Mutating a nanobody against a FeoA-like protein

The target was a bacterial ferrous iron transporter FeoA-like domain-containing protein. Its binding site combined beta strands with neighbouring helices and loops. None of these nanobodies was made or assayed, and all structures and effects on binding were computed.

Target sequence: MVLSKIDKGKEVTLRNIMGGRGIRSRLYSMGLIPGVKFTVLNENSSGPVMISLKDSRLAIGRGMAQKIVVD

Starting nanobody: EVQLVESGGGLVQPGRSLTLSCAASGFTVKDIDMTWYRQAPGKQRELVAFIVLGIIYSADSVKGRFTISRDNAKNSIYLQMNSLRPEDTALYYCAAQRIPYVGGSPPGKYWGQGTQVTVSS

Predicted structure:
Amino acid sequence: MVLSKIDKGKEVTLRNIMGGRGIRSRLYSMGLIPGVKFTVLNENSSGPVMISLKDSRLAIGRGMAQKIVVD
Amino acid sequence: EVQLVESGGGLVQPGRSLTLSCAASGFTVKDIDMTWYRQAPGKQRELVAFIVLGIIYSADSVKGRFTISRDNAKNSIYLQMNSLRPEDTALYYCAAQRIPYVGGSPPGKYWGQGTQVTVSS
Repeated sequence: MVLSKIDKGKEVTLRNIMGGRGIRSRLYSMGLIPGVKFTVLNENSSGPVMISLKDSRLAIGRGMAQKIVVD
Repeated sequence: EVQLVESGGGLVQPGRSLTLSCAASGFTVKDIDMTWYRQAPGKQRELVAFIVLGIIYSADSVKGRFTISRDNAKNSIYLQMNSLRPEDTALYYCAAQRIPYVGGSPPGKYWGQGTQVTVSS
């Protein structure tokens, strides 16, 4: 399932990133690598997906969130 | 100039309640990741609660007892602390940061000076 469809409050594990080297590099630099666990903080909406990764909060643009596969 | 000023700390008995305030100036709290932290002497700083865009989180150690809230009209956040325990004794302070976007530049983080909470008989 893609990150952009995950409900608020769910803890998910990153499985894969669809798309090119640029998107993958940006996500990896923020610690969003396969196997990492994080929690979705906001309602499924048209705006950015906000997540809690360890003690940090990050915003992920919806276009990029549609390319992130989680389970 | 950005400033965060905490208030409302004090000495209280176990089981009592206390409300902390964090007044912000130089920015609007509405769109900012606002976080309460605490640090007891000799211990690592601990995240207590955060609020951002209406999303609220409280750490497991205080869940059900502490609640963060925001008042946009007063440009302030609050920490309602109920059923206080001696282990809640710490310096409490707030922090503010714009939420970093993946691929964007890391934003600065601002800290208040803190307000002391002491829970003792």

Residues were numbered sequentially along each chain, not by an antibody scheme. Initially, the nanobody's CDR1 held target Arg57 through a salt bridge from Asp33 and a hydrogen bond from Thr35. In CDR2, Phe50, Leu53 and Ile55 together covered target Leu41, Asn42, Met50 and Arg57. CDR3 ran from Ile99 to Val102 along the target's strands, with Pro100 and Val102 forming backbone hydrogen bonds to its Ala59.

Round 1 combined Asp33Glu and Val102Ala, and predicted affinity was lower. Valine had touched the target's helical Arg26, Leu27, Met30 and Met64. The mutant could not be placed reliably, leaving the cause unclear.

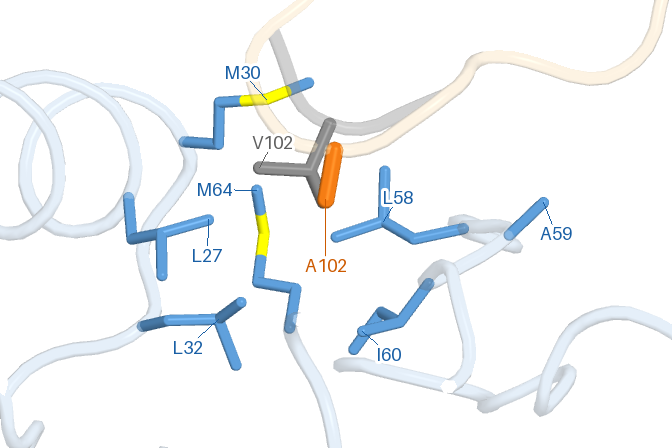
Val102Ala, with the old side chain gray, the new one orange, and target residues including Leu27, Met30 and Met64 blue. Dashes in these pictures mark polar contacts in a single prediction; only those that persist from model to model count as bonds in the text.

Round 2 tried Leu53Arg, Tyr101Trp and Val102Ala, for a large predicted loss. Leu53 had rested against target Met50, and Tyr101 against target Pro48 and Ala59. No dependable complex emerged to show what replaced those contacts.

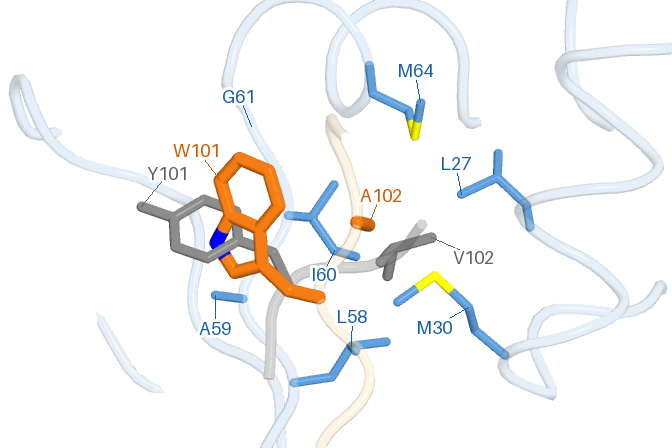
Val102Ala and Tyr101Trp near target Met30, Ala59 and Ile60.

With Phe50Glu, Tyr101Val and Val102Gln in round 3, predicted affinity was far lower. The binding mode was uncertain, but removing two rings and putting polar groups beside target Leu41 and Met30 may have cost hydrophobic contact.

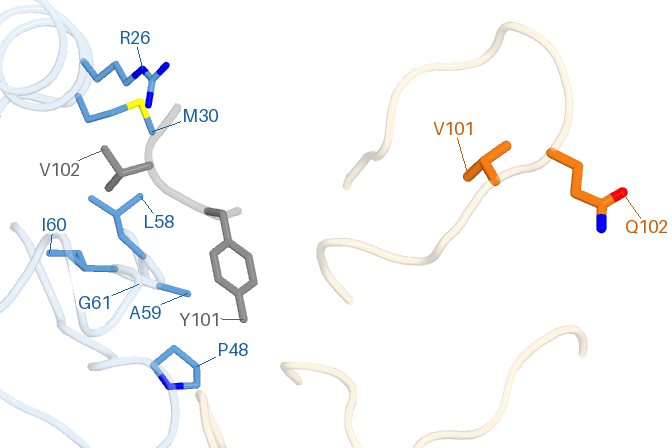
Val102Gln and Tyr101Val overlaid on the earlier pose, with target Met30, Pro48 and Ala59.

Ile55Leu, Pro100Gly and Val102Asn gave a predicted loss in round 4. Although the geometry was unresolved, glycine may have loosened the backbone paired with target Ala59, and polar asparagine may have suited valine's greasy surroundings poorly.

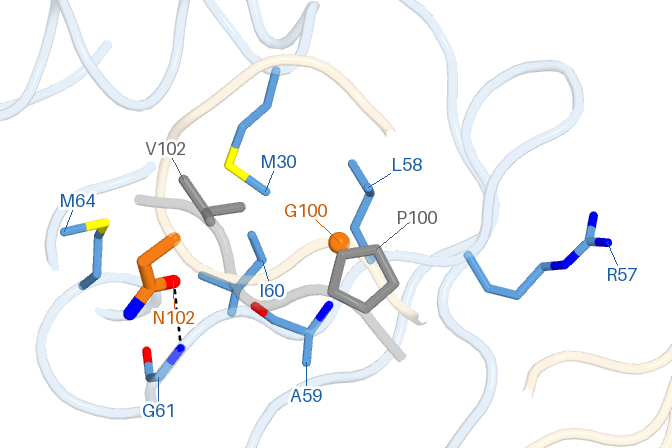
Val102Asn and Pro100Gly beside target Met30, Leu58 and Ala59.

Round 5 introduced Phe50Trp, Leu53Trp and Val102Ile, and predicted affinity fell. Trp50 kept target Arg57 but lost Leu41, while Trp53 spread from target Met50 onto Leu41 and Asn42. Ile102 traded target Arg26 and Met64 for Leu58 and Ile60. The larger side chains all found partners, so the contacts did not readily explain the loss.

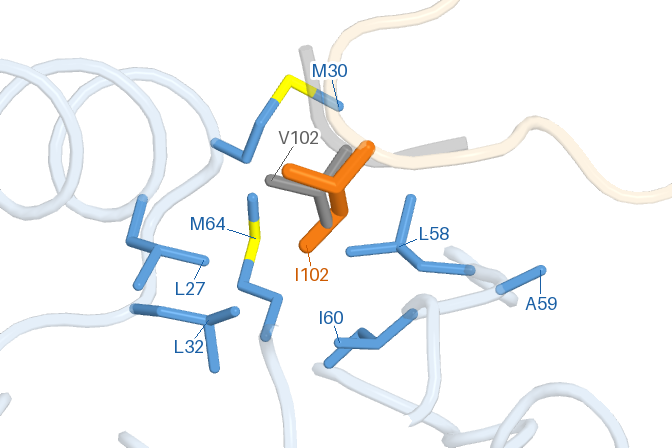
Val102Ile among target Leu27, Met30, Leu58 and Ile60.

In round 6, Phe50Pro, Leu53Ala and Ile55Val produced a large predicted loss, leaving the starting nanobody as the best design so far. The mutant had no trustworthy placement. All three side chains shrank, probably uncovering target Leu41 and Met50, and proline may have distorted CDR2.

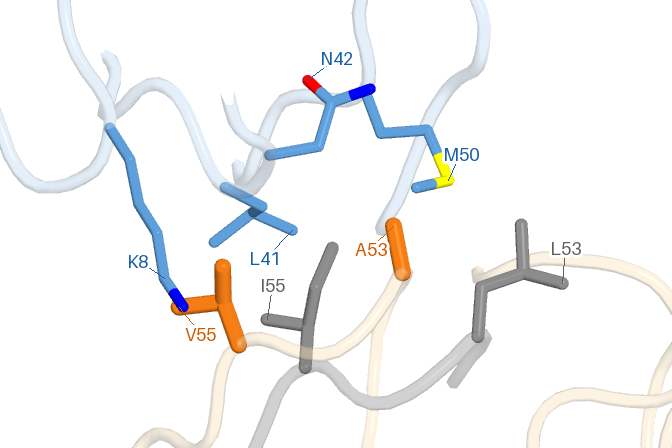
Ile55Val and Leu53Ala overlaid on the earlier pose, with target Leu41, Asn42 and Met50.

Round 7 brought Asp33Glu, Pro100His and Tyr101Trp, and predicted affinity was higher. The longer Glu33 kept the salt bridge and also lay against target Arg57. His100 retained the backbone bond while reaching target Met30 and Leu58, and Trp101 covered target Pro48 and Ala59 as tyrosine had. Nanobody Val52 and Ile55 gained contact with target Met50, although Thr35 lost its hydrogen bond and Ile99 drew back from target Leu58 and Ala59. The added packing plausibly outweighed those losses, and the three mutations were carried forward together.

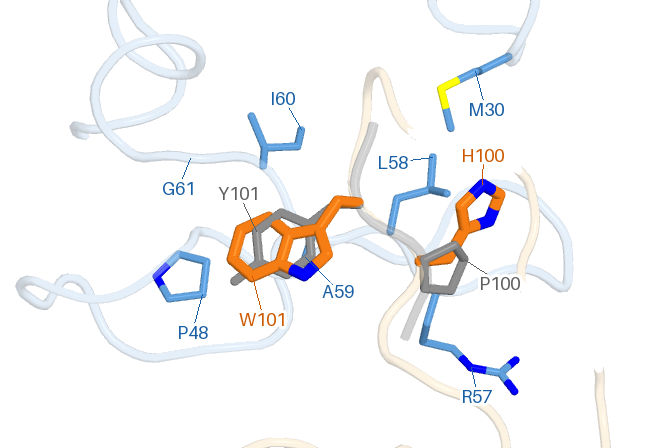
Tyr101Trp and Pro100His with target Met30, Pro48, Leu58 and Ala59.

Thr35Phe, Leu53Phe and Ile55Val, in round 8, put predicted affinity far below that of the best design so far. The new contacts were uncertain. A ring may have crowded the spot where Thr35 grazed target Arg57, while valine offered less surface to target Leu41, Asn42 and Met50.

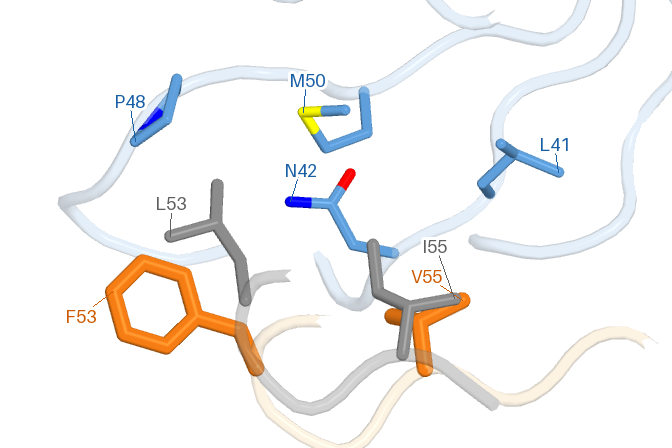
Ile55Val and Leu53Phe overlaid on the earlier pose, with target Leu41, Asn42 and Met50.

Round 9 tested Glu33Ile, Ile55Arg and Ile99Val, with a large predicted loss. No reliable structure resulted, but isoleucine could not form a salt bridge to target Arg57, and arginine brought charge to a mostly nonpolar contact. Ile99 had only brushed target Ala59.

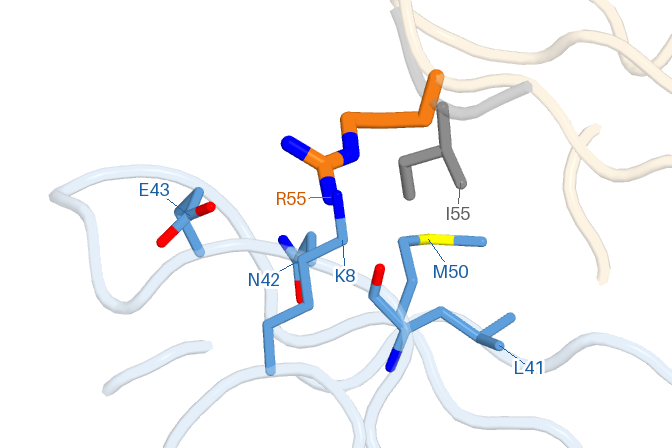
Ile55Arg overlaid on the earlier pose, with target Lys8, Leu41, Asn42 and Met50.

After Phe50Tyr, His100Gln and Trp101Ile in round 10, predicted affinity was lower. Tyr50 lost target Leu41, and Gln100 lost target Met30. Ile101 gave up target Pro48 and only skimmed Met30 and Ala59, suggesting that a broad ring suited this surface better. A contact gained between nanobody Ile99 and target Met50 apparently did not compensate.

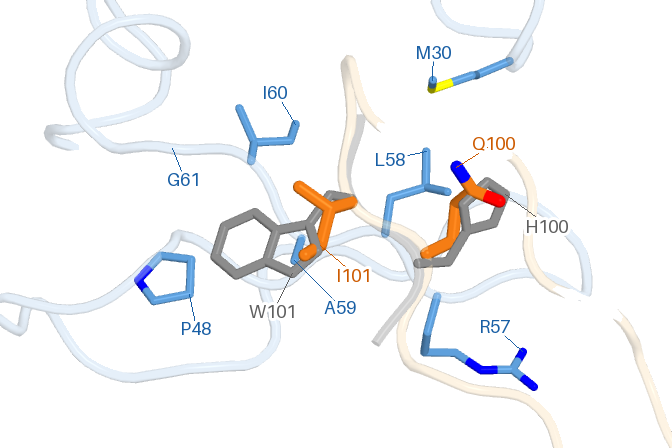
His100Gln and Trp101Ile near target Met30, Pro48 and Ala59.

Round 11 joined His100Gln, Val102Ala and Gly104Leu, leaving predicted affinity essentially unchanged and the mutations unadopted. Here glutamine preserved histidine's contacts. Val102 had by now nestled among target Leu27, Met30, Leu32, Leu58, Ile60 and Met64, whereas alanine reached only Leu58 and Ile60 but kept the backbone bond. Leu104 in CDR3 added a faint touch on target Met30, perhaps a partial offset.

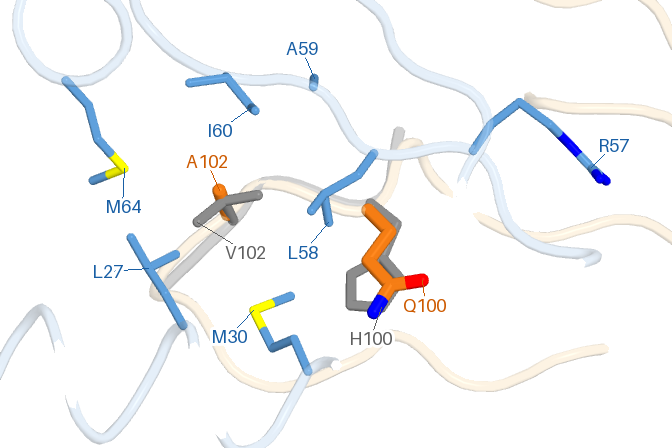
Val102Ala and His100Gln beside target Met30, Leu58 and Ile60.

Glu33Asp, His100Pro and Val102Ala led to a predicted loss in round 12. Asp33 kept the salt bridge without lying against target Arg57, Pro100 exchanged target Met30 for Arg57, and nanobody Thr35 regained its hydrogen bond. Ala102 made the same contacts as in round 11, which pointed toward the two reversions, although Leu104 was also absent.

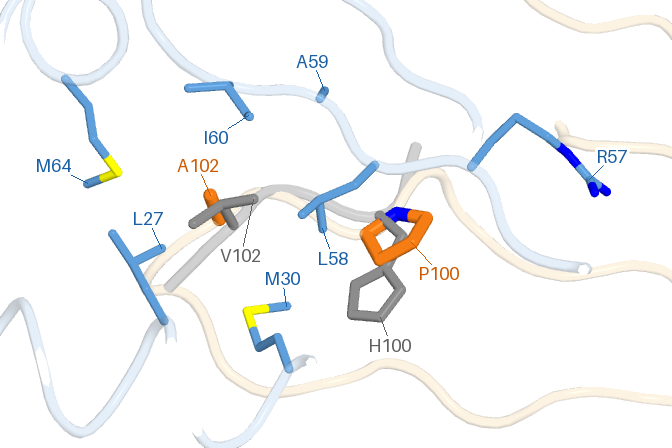
Val102Ala and His100Pro with target Met30, Arg57 and Leu58.

In round 13, Val52Asp, Leu53Tyr and Trp101Met made predicted affinity much lower. The complex was too uncertain to inspect. Aspartate probably suited target Met50 less well than valine had, and methionine lacked the flat face that had covered target Pro48.

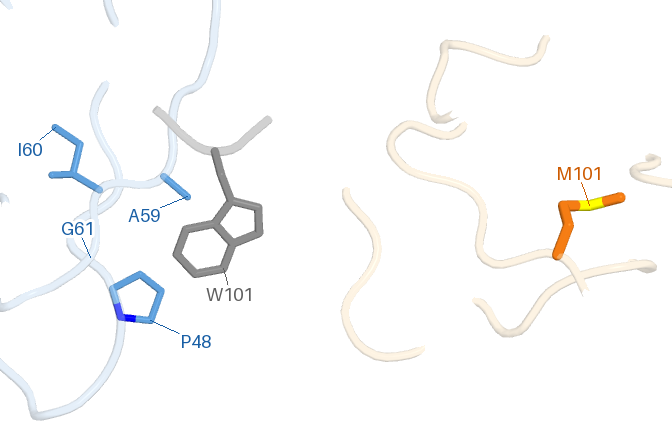
Trp101Met overlaid on the earlier pose, with target Pro48 and Ala59.

Round 14 paired Glu33Arg with Thr35Arg, and the predicted loss was large. No clear binding mode remained. Two positive charges stood where the nanobody had met target Arg57, likely turning attraction into repulsion.

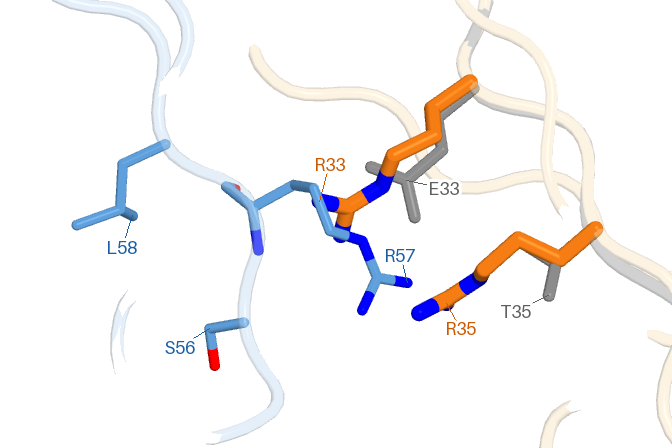
Glu33Arg and Thr35Arg overlaid on the earlier pose, with target Ser56, Arg57 and Leu58.

Ile32Trp in CDR1 and Ser105Pro in CDR3 gave a predicted gain in round 15, and both were kept. Neither position touched the target steadily before or after, so contacts offered no explanation. Proline might have stiffened CDR3, or tryptophan might have supported the loops.

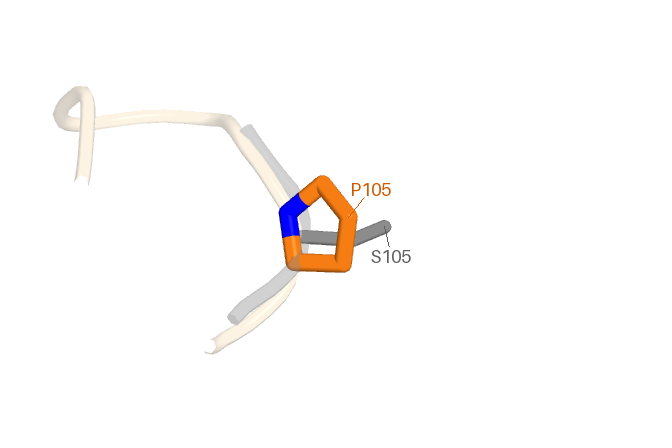
Ser105Pro, with no target residue near enough to be drawn.

Round 16 applied Leu53Arg, Val102Ala and Gly104Gln, and predicted affinity rose. Position 53 shifted from target Met50 to Pro48, plausibly using arginine's long aliphatic stem. Ala102 touched less than valine had, but retained target Met30, Ile60 and the backbone bond. Gln104, like glycine, only grazed target Met30. All three were kept. Leu53Arg and Val102Ala had both been part of the large loss in round 2, so their effects probably depended on the surrounding sequence.

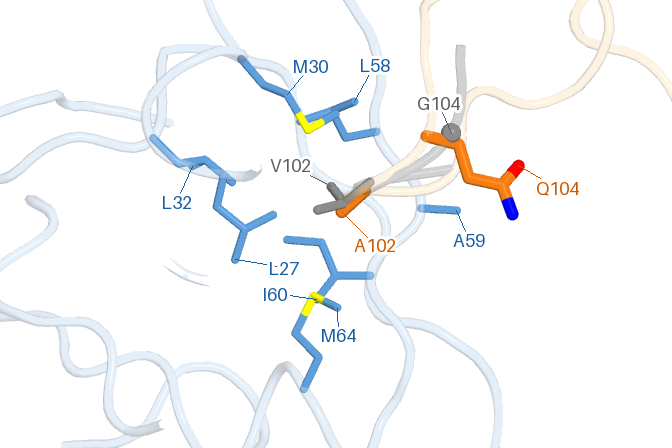
Val102Ala and Gly104Gln near target Met30, Ala59 and Ile60.

With Arg53Lys, Ile55Gly and Gly103Glu in round 17, predicted affinity dropped sharply. Lys53 lost target Pro48, and Gly55 kept only a slight touch on target Leu41, giving up Asn42 and Met50. In CDR3, Glu103 met target Met64 where glycine had skimmed Arg26, Leu27 and Met30, and Ala102 lost target Ile60. Reduced nonpolar packing was a likely cause.

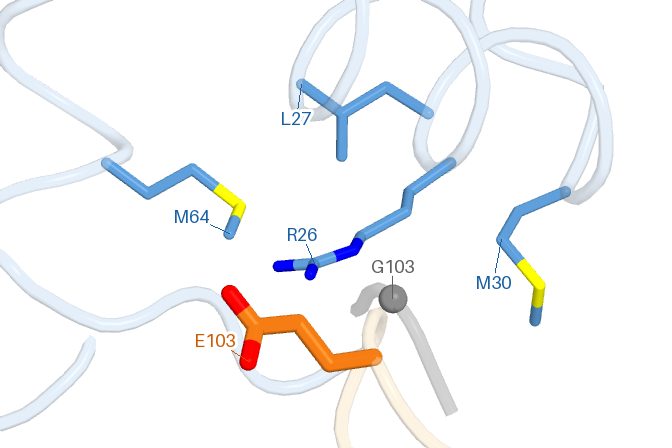
Gly103Glu beside target Arg26, Leu27, Met30 and Met64.

The best design overall came from round 16, with far higher predicted affinity than the start and a confidently modelled interface. It carried Ile32Trp, Asp33Glu, Leu53Arg, Pro100His, Tyr101Trp, Val102Ala, Gly104Gln and Ser105Pro.

Final nanobody: EVQLVESGGGLVQPGRSLTLSCAASGFTVKDWEMTWYRQAPGKQRELVAFIVRGIIYSADSVKGRFTISRDNAKNSIYLQMNSLRPEDTALYYCAAQRIHWAGQPPPGKYWGQGTQVTVSS

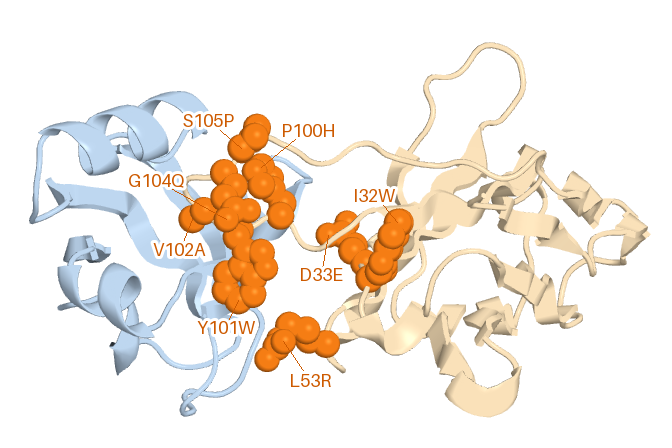
The final complex, with the target pale blue, the nanobody pale orange, and side chains differing from the start as orange spheres.

Because mutations always came in groups, preferences at single positions remained inferences. The predictions favored an acid at nanobody position 33 facing target Arg57, with glutamate adding packing to the salt bridge. In CDR2 they favored Phe50 beside that arginine, nonpolar Val52 and Ile55 over the target's Met50 and Leu41 patch, and, in the final setting, Arg53 reaching target Pro48.

In CDR3, the favored arrangement paired the backbone at positions 100 and 102 with target Ala59. It placed histidine at 100 against target Met30 and Leu58, a broad aromatic at 101 over target Pro48, and a small nonpolar residue at 102. Trp32 and Pro105 were favored as a pair despite making no steady contact. The predictions argued against combinations that put positive charge opposite target Arg57, acids at nanobody positions 50 or 52, or polar side chains at 102, and against those that shrank Ile55 or removed the ring at 101.